# Designing a nanobody against an N-acetyltransferase

The target is an N-acetyltransferase from Candidatus Methanosuratincola, or possibly one domain of it: MEVVNTGKAFTIRLSPRSSAELAYHTEMDLIFLDSTYVPKKFRGKGVGSRLVEAAISHAKENGLRVVPVCPFAAEYFKKHPEHNGMLAQ

The starting nanobody, numbered sequentially like the target, is: QVKLEESGGGSVQTGGSLRLTCAASGRPRYIVSVGWFRQAPGKEREFVSGINWVDGSTGYADSVKGRFTISRDNAKNTVDLQMNSLKPEDTAIYYCAASLMYIDVSKESDYKYWGQGTQVTVSS

Folding the sequences together gives this model.
Amino acid sequence: MEVVNTGKAFTIRLSPRSSAELAYHTEMDLIFLDSTYVPKKFRGKGVGSRLVEAAISHAKENGLRVVPVCPFAAEYFKKHPEHNGMLAQ
Amino acid sequence: QVKLEESGGGSVQTGGSLRLTCAASGRPRYIVSVGWFRQAPGKEREFVSGINWVDGSTGYADSVKGRFTISRDNAKNTVDLQMNSLKPEDTAIYYCAASLMYIDVSKESDYKYWGQGTQVTVSS
Repeated sequence: MEVVNTGKAFTIRLSPRSSAELAYHTEMDLIFLDSTYVPKKFRGKGVGSRLVEAAISHAKENGLRVVPVCPFAAEYFKKHPEHNGMLAQ
Repeated sequence: QVKLEESGGGSVQTGGSLRLTCAASGRPRYIVSVGWFRQAPGKEREFVSGINWVDGSTGYADSVKGRFTISRDNAKNTVDLQMNSLKPEDTAIYYCAASLMYIDVSKESDYKYWGQGTQVTVSS
């Protein structure tokens, strides 16, 4: 599944009419992971995690630190402490 | 760096009201979760109330539900705890805590930043 960065979200097309999305914004040296949406039919398949991983890669490439605003992104960081160095806090 | 400062503490009689304010400075726009905790002499610090910025969700300890109200002011970067119908058992040092990520607001260990505390004393 290819992750596309629109400038406001990381997206994955799941079918012709369904997409998953991690909406974000940036301010100064921070990227805020604002909301995550995965259609119910596609939940539990690692789609949301792939979105967060793309955001982390983007942050690394651009010298940004991550603010996990949405519950899904925050839970991802709790489960993957190897990424704690990317957190704003 | 986020810095937190509590204010509004003091002494009141049973049945009285106080309003605590947690003022954030440094990088306050990046705060995602705020909680209030309290510690009475000889007791462990306990959760009182918390709020998440994004969805406005709030949490309250059972002992304060219906009496305390947490609210935020984005323009001032403050979080208030309105405490009504105060009882002697509400006597404690009240601490503000914050996180730059979404957390379970009741979980003390998830807060990274802490204020110095403000004393609330409720007399009979």

All structures and binding effects here are computed rather than measured, and may be mistaken.

## 1. Y30R

The binder is altered by Y30R, and its predicted grip on the target is greatly loosened. Tyr30, in CDR1, rests against the target's strand residues Leu30 and Phe32. With arginine there, the binder cannot be placed reliably. A long, charged side chain probably suits this nonpolar patch poorly, and the starting design remains the incumbent.

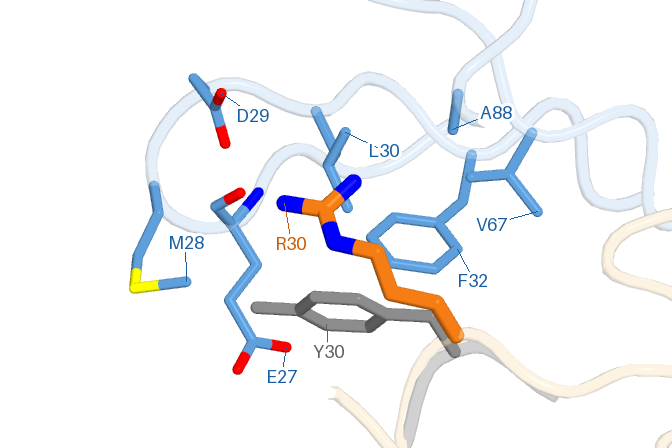
Y30R laid onto the earlier pose near target Leu30 and Phe32, with the old side chain gray, the new one orange and target residues blue. Each close-up shows one of several predicted models, with close polar atoms joined by dashes; some don't hold up in repeat predictions, and the text doesn't count them.

## 2. L100I + Y102M

L100I + Y102M, compared with the incumbent, is predicted to reduce affinity sharply. In CDR3, Leu100 contacts target Ala88 and Gln89. Tyr102 lies along target Val69, Cys70 and Pro71 and forms a backbone-to-backbone hydrogen bond with Pro68. Both replacements are hydrophobic, yet no dependable binding mode emerges. Shape may matter, though either substitution could be responsible, and both are dropped.

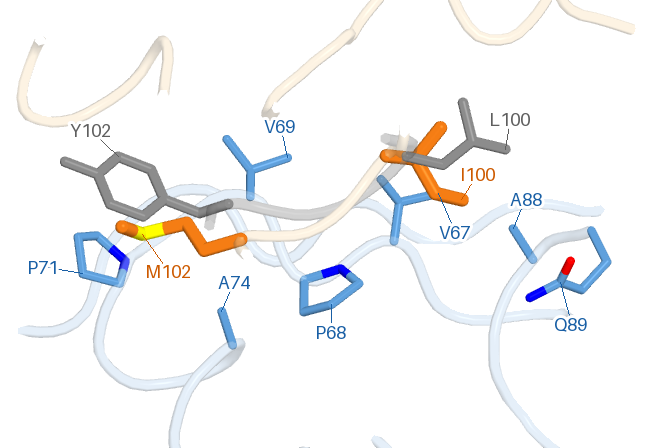
L100I + Y102M beside target Pro68, Val69, Pro71, Ala88 and Gln89.

## 3. V54F + D104E

Relative to the incumbent, V54F + D104E makes the nanobody a better predicted binder. Val54 in CDR2 reaches only target Val69, whereas phenylalanine also covers Cys70 and Pro71. In CDR3, Asp104 grazes target Lys78, but glutamate finds no lasting partner, and binder Lys107 now approaches the like-charged Lys78. The broader nonpolar contact is a plausible source of the gain, although neither substitution is tested alone. Both are carried forward.

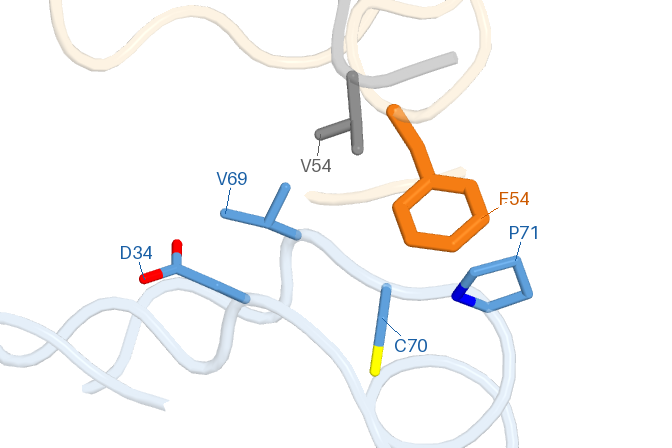
V54F with target Asp34, Val69, Cys70 and Pro71.

## 4. V34A

The binder is altered by V34A, which tightens its predicted grip. Neither valine nor alanine at this CDR1 position makes sustained contact with the target, so contacts do not explain the gain. The smaller side chain may change how the binder's loops settle. Ala34 joins the incumbent.

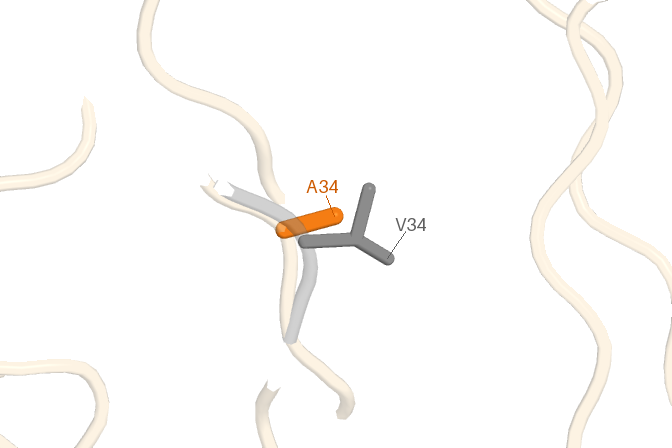
V34A, with no target residue close enough to draw.

## 5. M101V

M101V, compared with the incumbent, is predicted to weaken binding severely. Met101 in CDR3 nestles against target Pro68, the helix residue Ala74 and Gln89. Valine leaves the complex without a convincing arrangement. Although nonpolar, it is short and branched, and presumably cannot fill the space that flexible methionine reaches. Met101 stays.

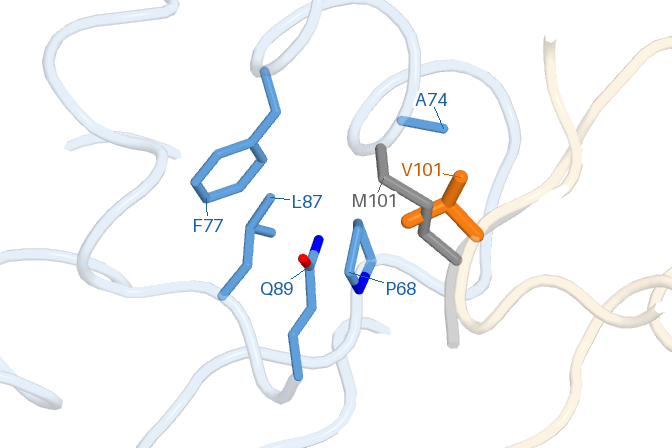
M101V among target Pro68, Ala74, Phe77 and Gln89.

## 6. Y113Q

Relative to the incumbent, Y113Q yields a poorer predicted binder. The CDR3 residue Tyr113 leans on target Gln89, and glutamine does not maintain that contact. Binder Ser99 and the Leu100 backbone also lose their hydrogen bonds to Gln89, while binder Tyr30 leaves target Phe32. These wider losses suggest that the ring helps position the loops. Tyr113 is retained.

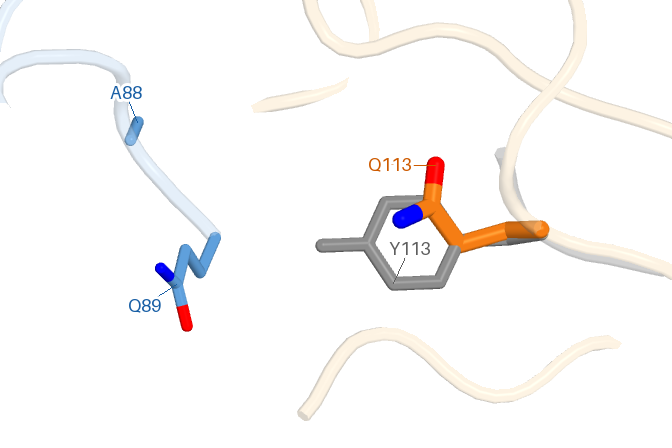
Y113Q next to target Ala88 and Gln89.

## 7. P28V + Y102S

The binder is altered by P28V + Y102S, and its modelled hold becomes far weaker. Pro28 in CDR1 only brushes target Leu30 and Ala88, while Tyr102 now covers Cys70 and Pro71 and keeps its backbone bond to Pro68. The variant has no trustworthy docked position. Serine gives up the ring's surface and valine gives up proline's rigidity, so either could contribute. Neither is kept.

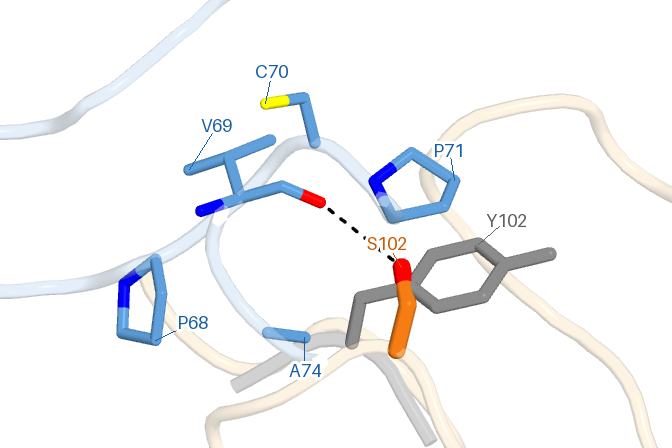
Y102S beside the target stretch from Pro68 to Pro71, with Ala74.

## 8. Y30K + F54K

Y30K + F54K, compared with the incumbent, is predicted to lower affinity greatly. Lysines replace the binder's rings at two largely nonpolar target patches, Leu30 and Phe32 for CDR1 and Val69 to Pro71 for CDR2. The binder can no longer be positioned with any assurance. Burying charge is probably costly, though the two effects cannot be separated. The pair is discarded.

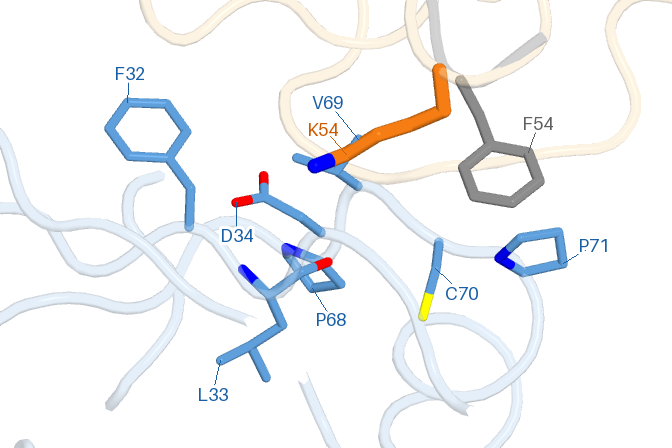
F54K laid onto the earlier pose near target Phe32, Asp34, Val69, Cys70 and Pro71.

## 9. Y102M + Y113W

Relative to the incumbent, Y102M + Y113W gives a much poorer predicted binder. Methionine removes the flat ring facing target Cys70 and Pro71, and tryptophan enlarges the one beside target Gln89. No reliable complex results. Y102M is shared with design 2, which casts suspicion on it without clearing Y113W. Both tyrosines remain.

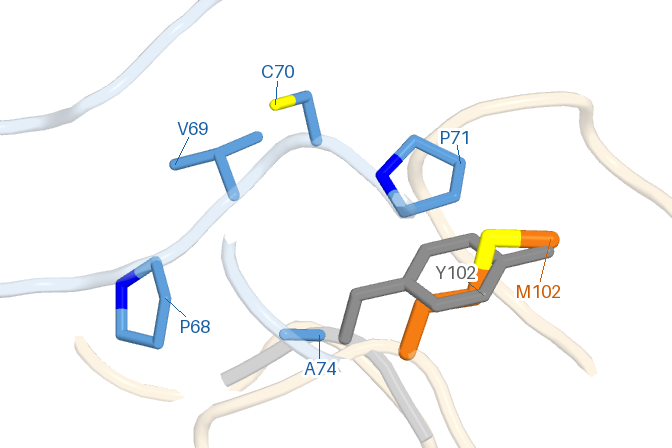
Y102M facing target Pro68, Cys70, Pro71 and Ala74.

## 10. M101R

The binder is altered by M101R, and its expected grip slackens drastically. Arginine has ample length, but it brings a charge to methionine's nonpolar seat at target Pro68 and Ala74, and the binding mode becomes uncertain. Together with M101V, this suggests that the site needs both reach and hydrophobic character. The incumbent stands.

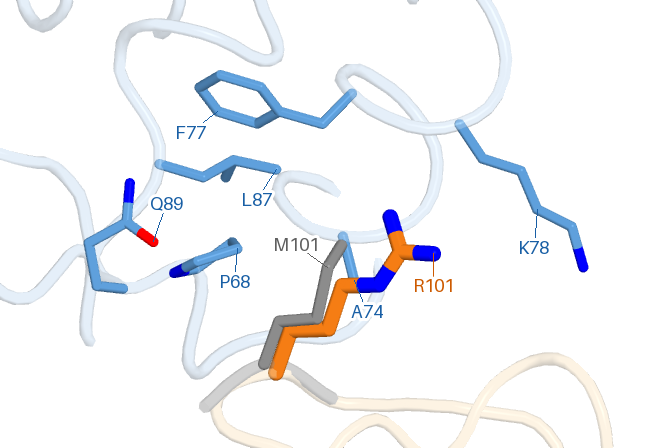
M101R among target Pro68, Ala74, Phe77, Lys78 and Gln89.

## 11. F54W

F54W, compared with the incumbent, is predicted to leave affinity about the same. Tryptophan preserves the CDR2 contacts with target Val69, Cys70 and Pro71 and adds a hydrogen bond to the backbone of target Asp34. The site accommodates the larger ring, but the new bond may merely replace one to water. Phe54 is kept.

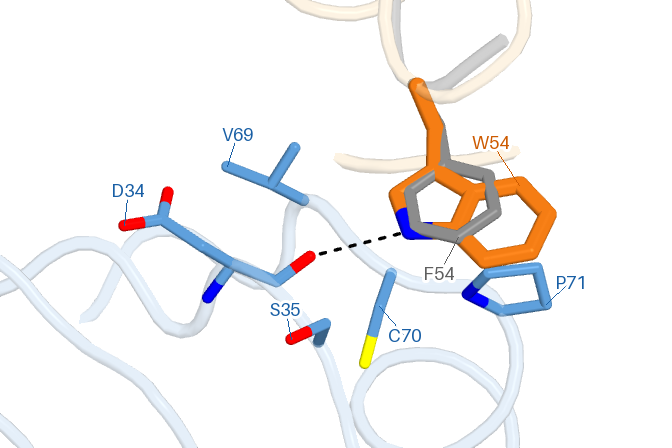
F54W with target Asp34, Ser35, Val69, Cys70 and Pro71.

## 12. Y102R + Y113W

Relative to the incumbent, Y102R + Y113W makes the nanobody a far weaker binder in the prediction. Arginine puts a charge where Tyr102 meets target Cys70 and Pro71, and tryptophan again replaces the tyrosine at target Gln89. No credible placement is found. A chemical mismatch at binder position 102 is plausible, but the contribution of Y113W remains unknown. Neither is adopted.

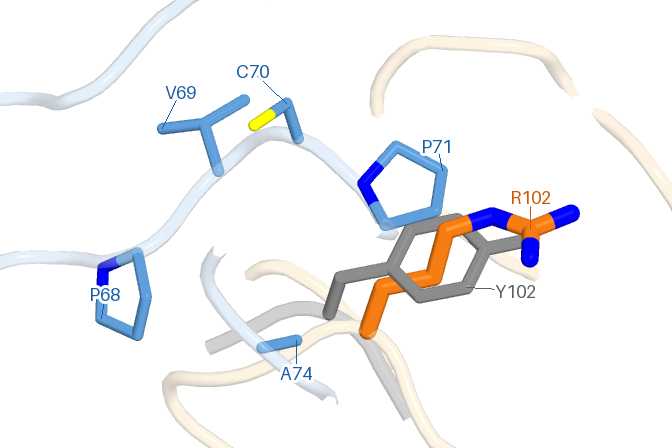
Y102R beside target Pro68, Val69, Cys70 and Pro71.

## 13. R27H

The binder is altered by R27H, and its predicted grip is essentially unchanged. Arg27 in CDR1 only skims target Met28 and Asp29, and the shorter histidine makes no persistent contact. There appears to be little to lose here in this incumbent, which keeps Arg27.

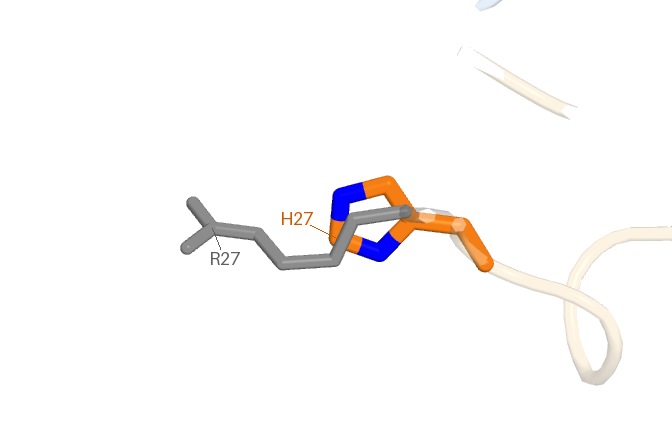
R27H, with the old binder laid onto the new pose and no target residue near enough to draw.

## 14. Y30A

Y30A, compared with the incumbent, is predicted to enhance affinity. Tyrosine's close fit against target Leu30 and Phe32 gives way to alanine's light contact with these residues and Val67. Binder Arg27 now settles against target Leu30, and binder Arg29 against target Glu27. Meanwhile, target Gln89 loses its hydrogen bonds to Ser99 and the Leu100 backbone, and its contact with Met101.

The smaller side chain may let CDR1 sit more favorably, outweighing those losses. Since the ring is dispensable, the setback with Y30R more likely reflects what arginine introduces than what it removes. Ala30 enters the incumbent.

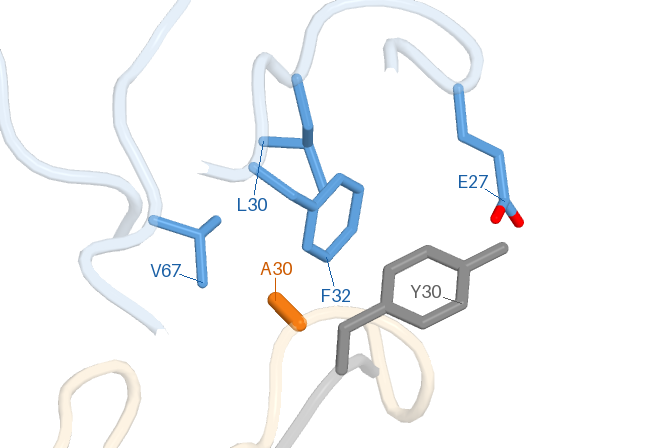
Y30A near target Glu27, Leu30, Phe32 and Val67.

## 15. D110N

Relative to the incumbent, D110N gives a roughly equivalent predicted binder. Asp110 in CDR3 forms a salt bridge with Lys78 on a target helix, whereas neutral asparagine has no stable contact. The bridge seems to add little, perhaps because water solvates the separated charges well. Asp110 stays.

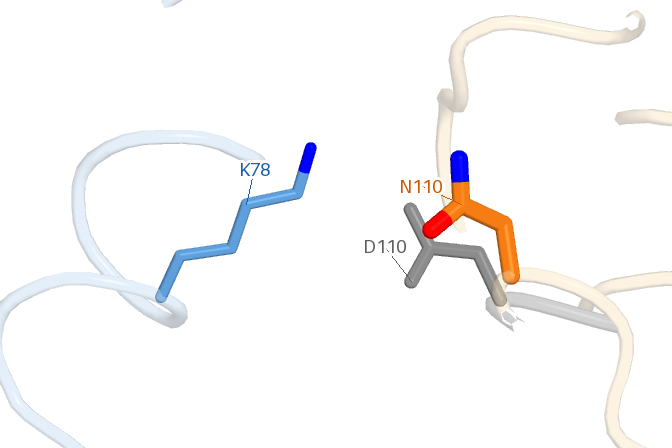
D110N opposite target Lys78.

## 16. R29F

The binder is altered by R29F, and its computed grip remains much as it was. Arg29 in CDR1 lies against target Glu27 and forms a salt bridge with it. Phenylalanine gives up the bridge but spreads across target Glu27, Met28, Leu30 and Phe32. The added surface brings no net predicted gain, and the substitution is not carried forward.

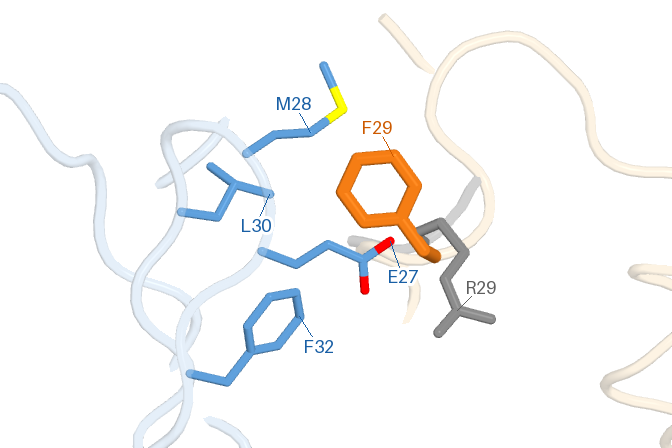
R29F with target Glu27, Met28, Leu30 and Phe32.

## 17. Y102V

Y102V, compared with the incumbent, is predicted to reduce affinity sharply. Valine alone in place of Tyr102 leaves no well-defined complex, which isolates the importance of this position. Its backbone could in principle still bond to target Pro68, so the likely loss is the ring, which covers Cys70 and Pro71 and may hold that backbone in place. Tyr102 is retained.

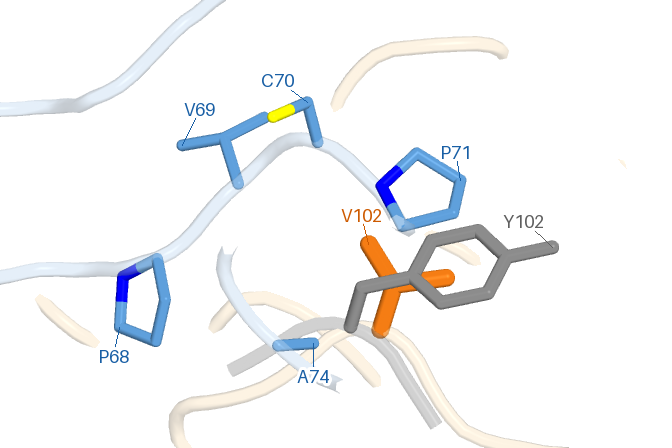
Y102V beside target Pro68, Val69, Cys70, Pro71 and Ala74.

## 18. R29E

Relative to the incumbent, R29E produces a binder of similar predicted strength. Glutamate still lies against target Glu27, although the salt bridge is gone and the charges now match. Tolerance of this reversal suggests that the bridge contributes little, and that R29F did not need its extra contacts to compensate. The incumbent keeps Arg29.

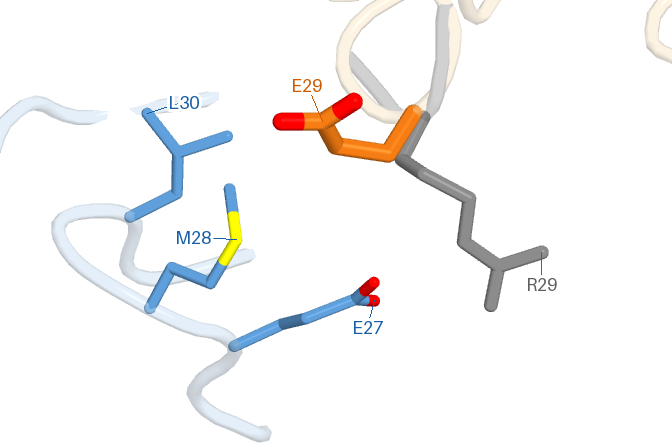
R29E near target Glu27, Met28 and Leu30.

## The resulting nanobody

The best design overall is design 14, which carries Y30A + V34A + V54F + D104E. It is predicted to bind far better than the starting design, with a confidently modelled interface.

Its sequence is: QVKLEESGGGSVQTGGSLRLTCAASGRPRAIVSAGWFRQAPGKEREFVSGINWFDGSTGYADSVKGRFTISRDNAKNTVDLQMNSLKPEDTAIYYCAASLMYIEVSKESDYKYWGQGTQVTVSS

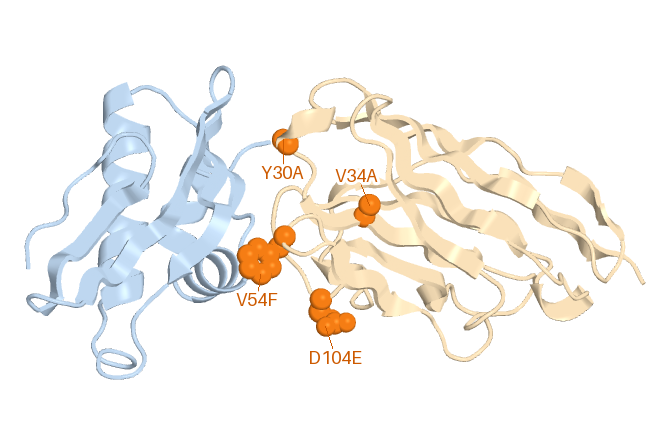
The whole final complex, with the target pale blue, the binder pale orange and the side chains that differ from the start as orange spheres.

## What the target wants

The predictions favor close, largely nonpolar contact with the target stretch from Pro68 to Ala74. Binder Tyr102 supplies a ring against Cys70 and Pro71 and a backbone hydrogen bond to Pro68, and every design that replaces it fares far worse. Binder position 101 favors the long, flexible, uncharged methionine against Pro68 and Ala74. Position 54 accepts phenylalanine or tryptophan over Val69 to Pro71, with Phe54 also reaching target Ser35 in the final model. Binder Val32 adds contact with target Val69, and Leu100 with Ala88 and Gln89, though neither is tested alone.

Elsewhere on the binder, alanine is favored at positions 30 and 34. Tyrosine is preferred to glutamine at 113, although it is not among the final design's main contacts.

Salt bridges appear to matter less. Those from binder Arg29 to target Glu27 and from binder Asp110 to target Lys78 can each be removed with little predicted change. The final bridge from binder Arg27 to target Asp29 is untested, because R27H precedes its appearance.

The predictions argue against replacing Tyr102, shortening Met101 to valine, or placing a long, positively charged side chain at binder position 30 or 101. The same caution probably applies at 54, where lysine is tried only as part of a pair.